# Shaping a nanobody against a DUF4124 protein

The target is a DUF4124 domain-containing protein from Hydrogenophaga, possibly a single domain of it: MHTRSLAPLLFALALLGAGAPANAADAPPAGAPDIWRWTDRFGHLHYTPKIDIPPERRAFAEPASAPLPPGTTACDAAWNRYRANQACFDAFRVVGGGLKPDAFRYCQELPQPQPCR

The starting nanobody is: QVQLQESGGGLVQPGGSLRLSCTASESISSLYIMGWYRQISGKERELVARINLRKGATDYSDSVKGRFTITRDNTKNTVYLQMNSLKRGDTAVYYCNALKWRGGEYRNIWGQGTQVTVSS

This is the structural model for those sequences.
């Protein structure tokens, strides 16, 4: 059983946590997708690994684990987590629809949230 | 419903400057992204500049980098677009845009637009 220190390091702070709260923070395992949320030039929201973000958009993007704006609800947070986990699994899909064996090691299965009121 | 009010458009000579303002009807700290798009006659609406209201990070189209600057004033719930070194190709209707988390998704909110005309 691993300690909570792996989970609380906010998945997105993995690059040796340069500036991370836990100074000796471990990077996430090699091959774990670093899922970010970002909007394209038309305003459409995407969840993808950081490496898939167009370079000109990366400074604007933020980790999917980053806090949502003030005024968001628990329902909004649940949808953000759900979409980030879908993107995690999508990073492990192969042509033909299967998953690479390590998907469940790195990605959390979450139920789809109820629609927000 | 969040409403966006633009101001500051007008007629200006090439090389001139204008400052657009967009005031939101609620605190901009509850919004995710605010920015400016423009529609040049006969073309699709395109990004000009936007700011992540939580991080302060900014994003510009290539055609305006170095000439336009987006800033914000949280106390006035306002985002500004400083437009310097204006060119005739900058003539367009400029729209304020905000993205707000609601219902587990981003929702786009648009102002009614303000005309900027650059002509000699």
């Amino acid at each position: 059983m691993h300690t909570r220190s792996l989970a609380p390091l906010l998945f997105a702070l993995a690059l040796l946590g340069a500036g991370a709260p836990a100074n000796a923070a471990d990077a996430p395992p090699a091959g774990a997708p670093d899922i970010w949320r970002w909007t394209d030039r038309f305003g459409h929201l995407h969840y993808t690994p950081k490496i898939d973000i167009p370079p000109e958009r990366r400074a604007f993007a933020e980790p999917a684990s980053a806090p949502l704006p003030p005024g968001t609800t628990a329902c909004d947070a649940a949808w953000n987590r759900y979409r980030a986990n879908q993107a995690c699994f999508d990073a492990f899909r192969v042509v033909g629809g299967g998953l690479k064996p390590d998907a469940f090691r790195y990605c959390q299965e979450l139920p789809q949230p109820q629609p927000c009121r | 419903q969040v409403q966006l009010q633009e101001s500051g458009g007008g007629l200006v000579q090439p090389g001139g400057s204008l400052r657009l303002s967009c005031t939101a009807s609620e605190s901009i700290s509850s919004l995710y992204i605010m920015g400016w798009y423009r529609q040049i006659s006969g073309k699709e609406r395109e990004l000009v500049a936007r700011i992540n209201l939580r991080k302060g990070a900014t994003d510009y189209s290539d055609s305006v980098k170095g000439r336009f600057t987006i800033t914000r004033d949280n106390t006035k719930n306002t985002v500004y677009l400083q437009m310097n070194s204006l060119k005739r190709g900058d003539t367009a209707v400029y729209y304020c845009n905000a993205l707000k988390w609601r219902g587990g998704e981003y929702r786009n909110i648009w102002g009614q637009g303000t005309q900027v005309t650059v002509s000699s």

The target's site includes strand residues such as R37, T39, L45 and Y47, loop residues such as F60 and P67 to P70, and helical residues such as R57, D76 and R83. Numbering is sequential along each chain, with no antibody scheme.

Every structure and outcome here comes from computation, and none from experiment. Each step tests a replacement in the nanobody against the baseline, the best design so far. Initially that is the starting nanobody, which cannot be placed reliably on the target.

## 1. W101->R

What happens when W101->R trades an aromatic ring in CDR3 for a positive charge? Predicted affinity falls. Neither version docks reliably, so the loss of a broad hydrophobic surface is only a possible cause. W101 stays.

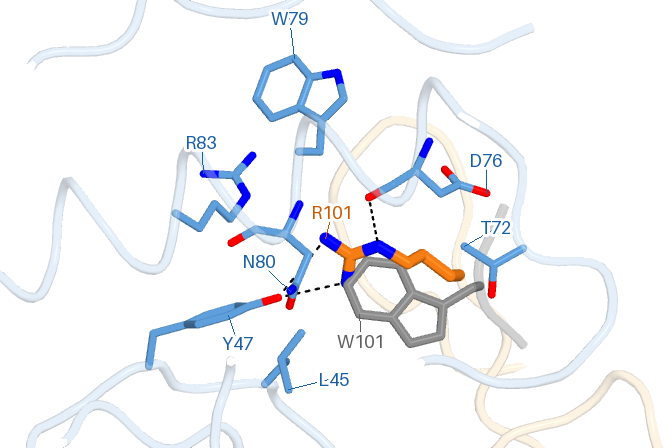
W101->R with target L45, Y47, T72 and D76, showing the old side chain in gray, the new in orange and target residues in blue. Only one of the repeated predictions is pictured each time, with dashes for its possible hydrogen bonds; the text goes by what most predictions agree on, which may be fewer bonds.

## 2. G103->D

How does G103->D, which adds an acid to CDR3, fare? Predicted binding is unchanged. Aspartate restricts the backbone more than glycine does, but the pose remains uncertain and the replacement is set aside.

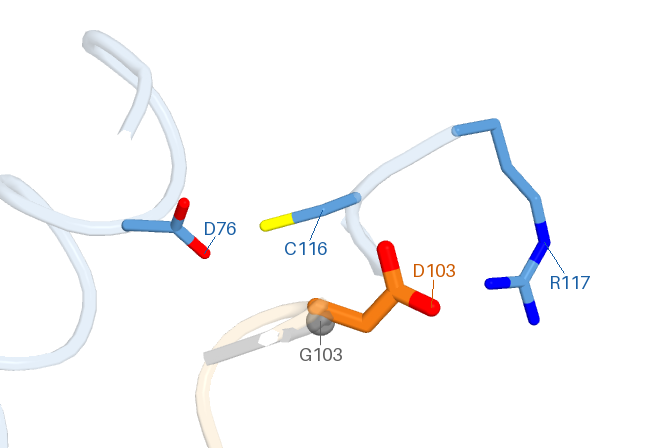
G103->D with target D76, C116 and R117.

## 3. I51->M

What comes of I51->M in CDR2? It is predicted to be tolerated, without gain. A branched hydrophobic side chain becomes a flexible one, and neither yields dependable contacts. The baseline keeps I51.

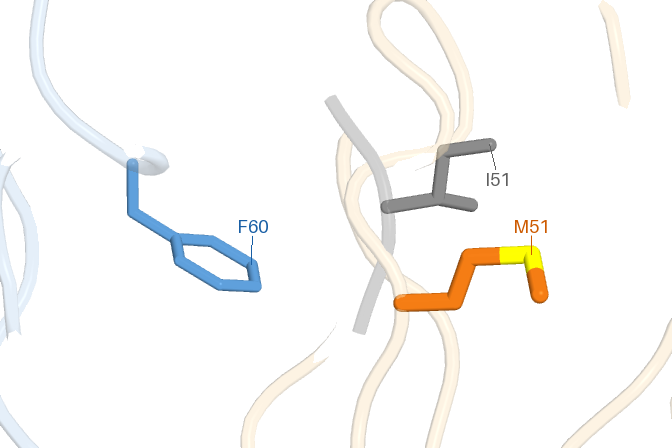
I51->M with target F60.

## 4. E105->Q

Does removing a CDR3 charge through E105->Q matter? Predicted affinity holds level. Glutamine preserves glutamate's approximate shape, and docking is unresolved with both. E105 remains.

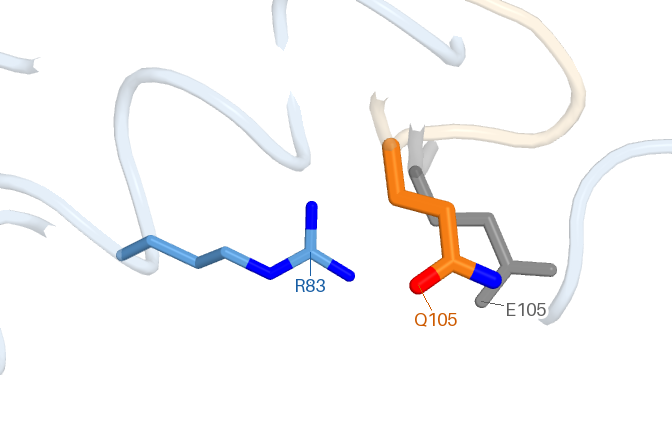
E105->Q with target R83.

## 5. R50->I

What does R50->I do in CDR2? It is predicted to be damaging. Isoleucine lacks arginine's reach and hydrogen-bond donors, which may matter, though neither model is certain enough to show it. R50 is kept.

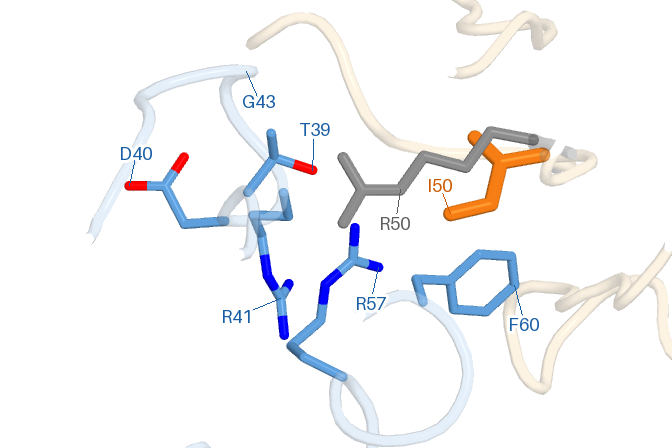
R50->I with target T39, D40, R57 and F60.

## 6. Y32->L

What follows from Y32->L in CDR1? Predicted binding stays about the same. Leucine removes the ring and hydroxyl but is still bulky and hydrophobic, and the nanobody's placement remains unsettled. The baseline stands.

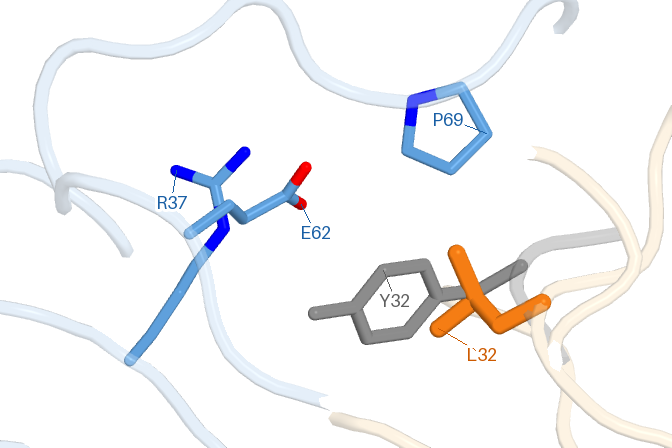
Y32->L with target R37, E62 and P69.

## 7. I33->V

What is the effect of shortening a CDR1 side chain with I33->V? The replacement is predicted to be tolerated. V33 rests against target F60, a natural hydrophobic partner, whereas the baseline offers no reliable contacts to compare. With no clear gain, I33 stays.

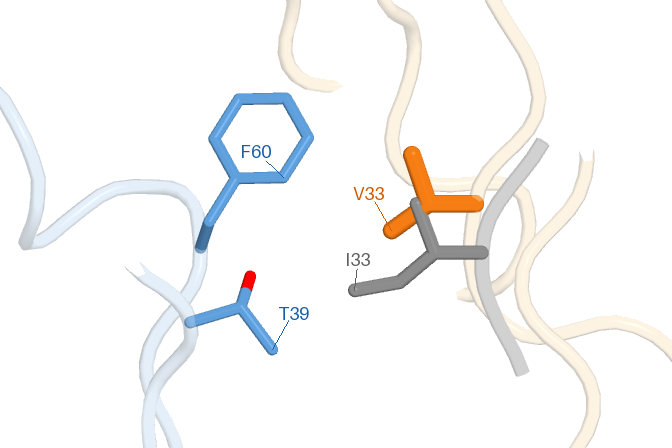
I33->V with target T39 and F60.

## 8. S29->Y

And S29->Y, which puts a large ring into CDR1? Predicted affinity is essentially unchanged. The added surface leaves the pose as doubtful as before, and serine is retained.

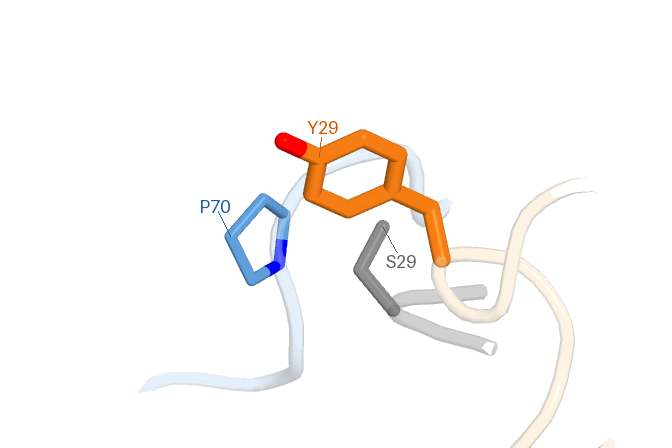
S29->Y with target P70, the old binder laid onto the new pose.

## 9. A57->W

How does CDR2 respond to A57->W? Predicted binding is reduced. Tryptophan needs far more room than alanine, so crowding is conceivable, but neither design docks dependably enough to tell. Alanine stays.

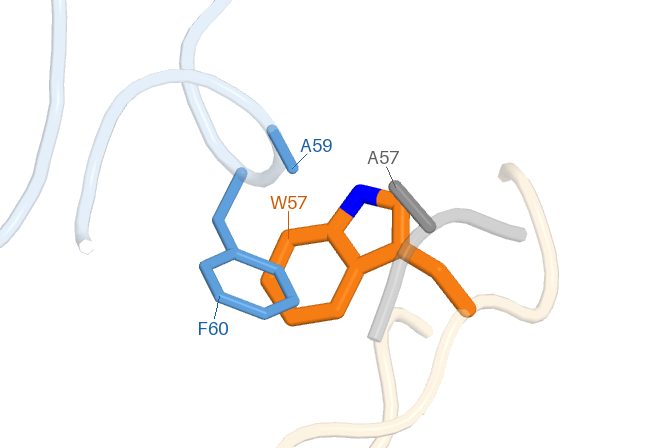
A57->W with target A59 and F60.

## 10. D59->K

What if D59->K reverses a charge in CDR2? Predicted affinity is lower. Lysine may suit this arginine-rich site less well than aspartate, an inference from chemistry since both poses are uncertain. D59 is retained.

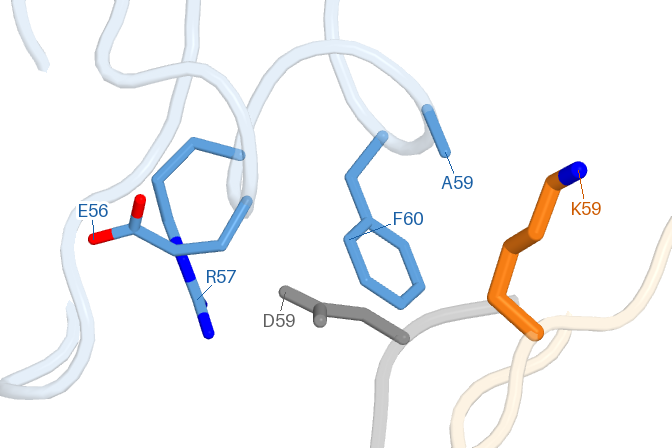
D59->K with target E56, R57, A59 and F60.

## 11. T58->K

What about a lysine next door, through T58->K? Predicted binding is unchanged, and docking remains unresolved. Beside the previous step, this suggests that added positive charge is not harmful everywhere in CDR2. The baseline keeps T58.

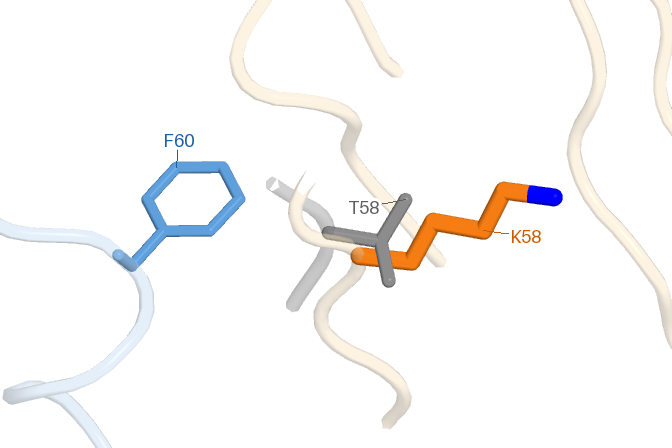
T58->K with target F60.

## 12. Y32->S

Where does Y32->S in CDR1 lead? It is predicted to be advantageous. The nanobody now takes a credible pose, with S32 just grazing target P69. So light a contact hardly explains the gain. Because leucine made no difference here, a small or polar side chain may be what lets the loop settle. This design becomes the baseline.

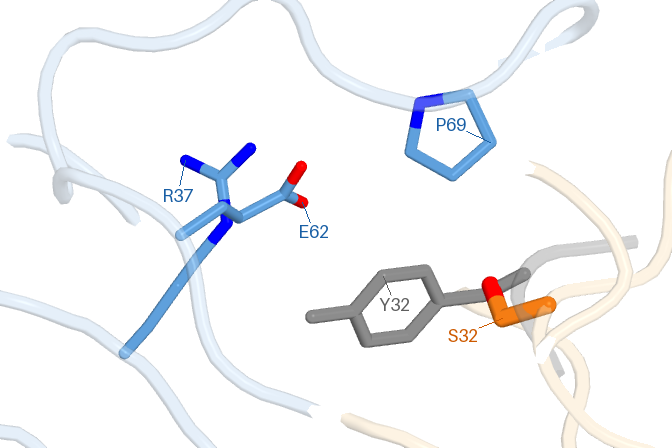
Y32->S with target R37, E62 and P69.

## 13. N108->E

With S32 in place, what does N108->E do in CDR3? Predicted affinity falls. N108 has no consistent target partner, yet with glutamate the whole pose becomes unreliable. The contacts do not explain this, though an effect on the loop's shape is possible. N108 stays.

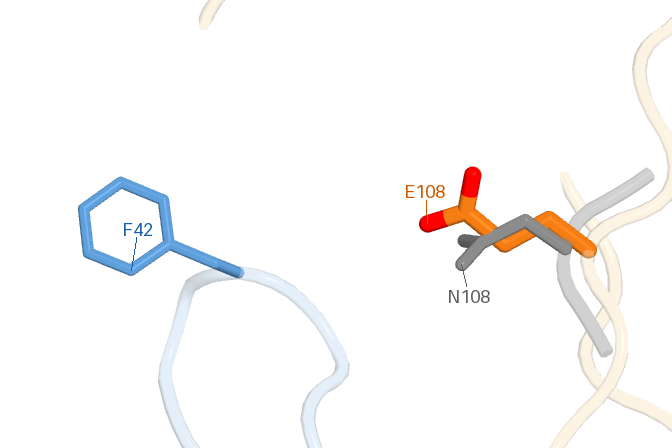
N108->E with target F42.

## 14. S29->N

How does the polar exchange S29->N fare in CDR1? It is predicted to be tolerated. Serine and asparagine both merely brush target P70. Tyrosine was also neutral on the earlier baseline, so this position seems to contribute little, and S29 remains.

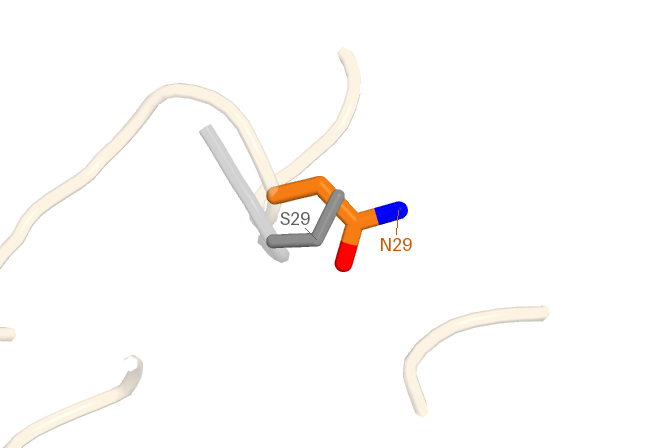
S29->N, with no target residue close enough to be drawn.

## 15. Y106->L

What results from Y106->L in CDR3? Predicted binding is greatly improved. Tyrosine lies against target T39 and L45, while leucine keeps only L45, a good hydrophobic match. Elsewhere, the nanobody's R54 is no longer close to the like-charged target R37, and its W101 also loses contact with R37.

The smaller side chain may let the nanobody sit more comfortably and relieve that repulsion, though these effects cannot be separated. L106 joins S32 in the baseline.

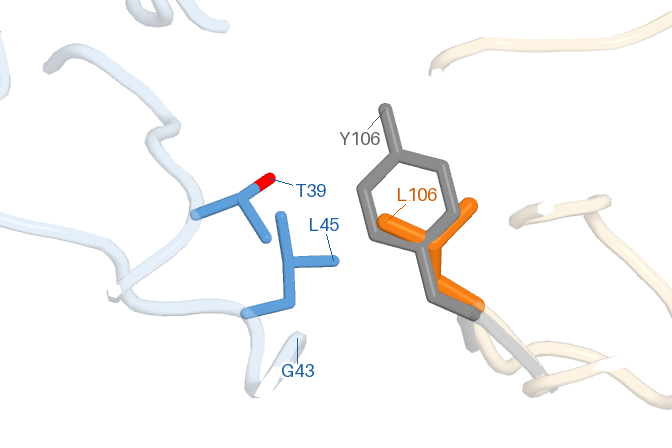
Y106->L with target T39, G43 and L45.

## 16. G104->P

What happens when G104->P stiffens CDR3? Predicted affinity is about the same. Glycine's backbone hydrogen-bonds to target D76 and R83. Proline, which has no backbone NH to donate, keeps the R83 bond, loses the D76 bond and leans on target W79.

The nanobody's W101 also gains contact with target R37 and N80, and its R102 with target C116. The new packing may offset the lost bond. G104 is kept.

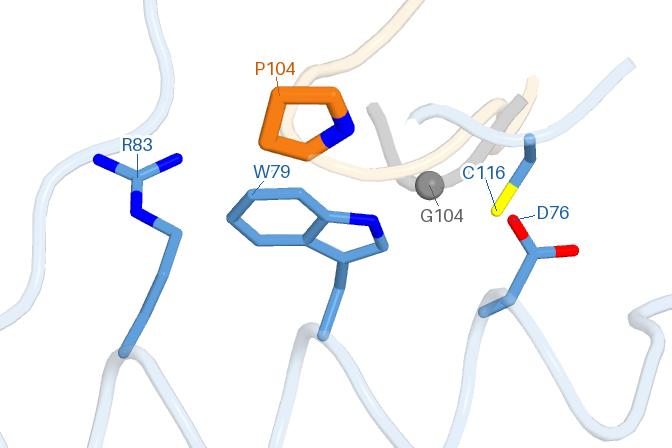
G104->P with target D76, W79, R83 and C116.

## 17. R54->F

What does R54->F bring to CDR2? Predicted binding is reduced. Arginine lies along target P69, whereas phenylalanine meets P70 instead. Aromatic rings often pair well with proline, but here the flexible, charged side chain seems to fit better. R54 stays.

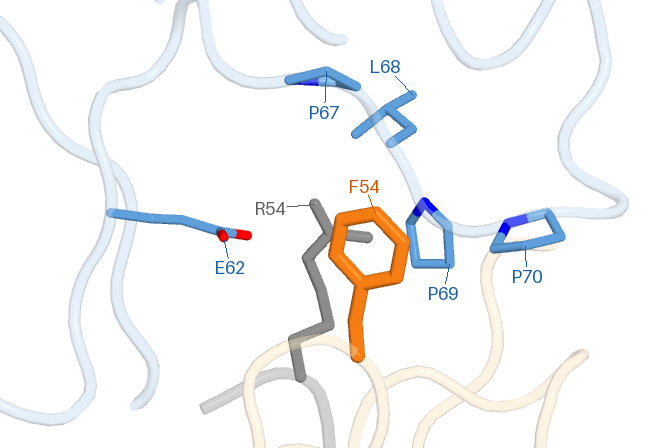
R54->F with target E62 and P67 to P70.

## What the target asks of a binder

The best design carries Y32->S + Y106->L, with a confidently modelled interface and far higher predicted affinity than the start: QVQLQESGGGLVQPGGSLRLSCTASESISSLSIMGWYRQISGKERELVARINLRKGATDYSDSVKGRFTITRDNTKNTVYLQMNSLKRGDTAVYYCNALKWRGGELRNIWGQGTQVTVSS

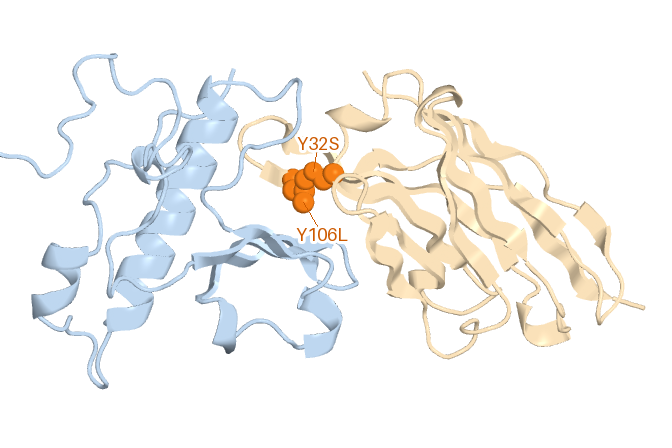
The final complex, with the target pale blue, the binder pale orange and side chains that differ from the start as orange spheres.

The predictions favor hydrophobic contact in two areas. In CDR3, W101 spreads across target L45, L68, P69, T72 and D76, while L106 meets L45 and L99 meets G43. Target F60 gathers the nanobody's I33, R50, N52 and D59, and valine appears acceptable in place of I33.

Polar contacts surround this packing. The nanobody's R50 hydrogen-bonds to the backbone of target T39 and D40, despite lying near the like-charged R57, and its D59 forms a salt bridge with that same R57. Framework Y37 and CDR2 K55 bond to the backbone of target R41 and A61, respectively, although neither was varied. The backbone of G104 engages target D76 and R83.

On the nanobody, then, the predictions favor serine at 32, leucine over tyrosine at 106, tryptophan at 101, arginines at 50 and 54, an acid at 59, and alanine at 57, where it fits against target A59. They disfavor R54->F and N108->E. They also disfavor W101->R, R50->I, A57->W and D59->K, which agrees with the final contacts, although those replacements were tested only while the pose was uncertain. Both predicted gains come from smaller side chains replacing tyrosine, which suggests that fit matters more here than added bulk.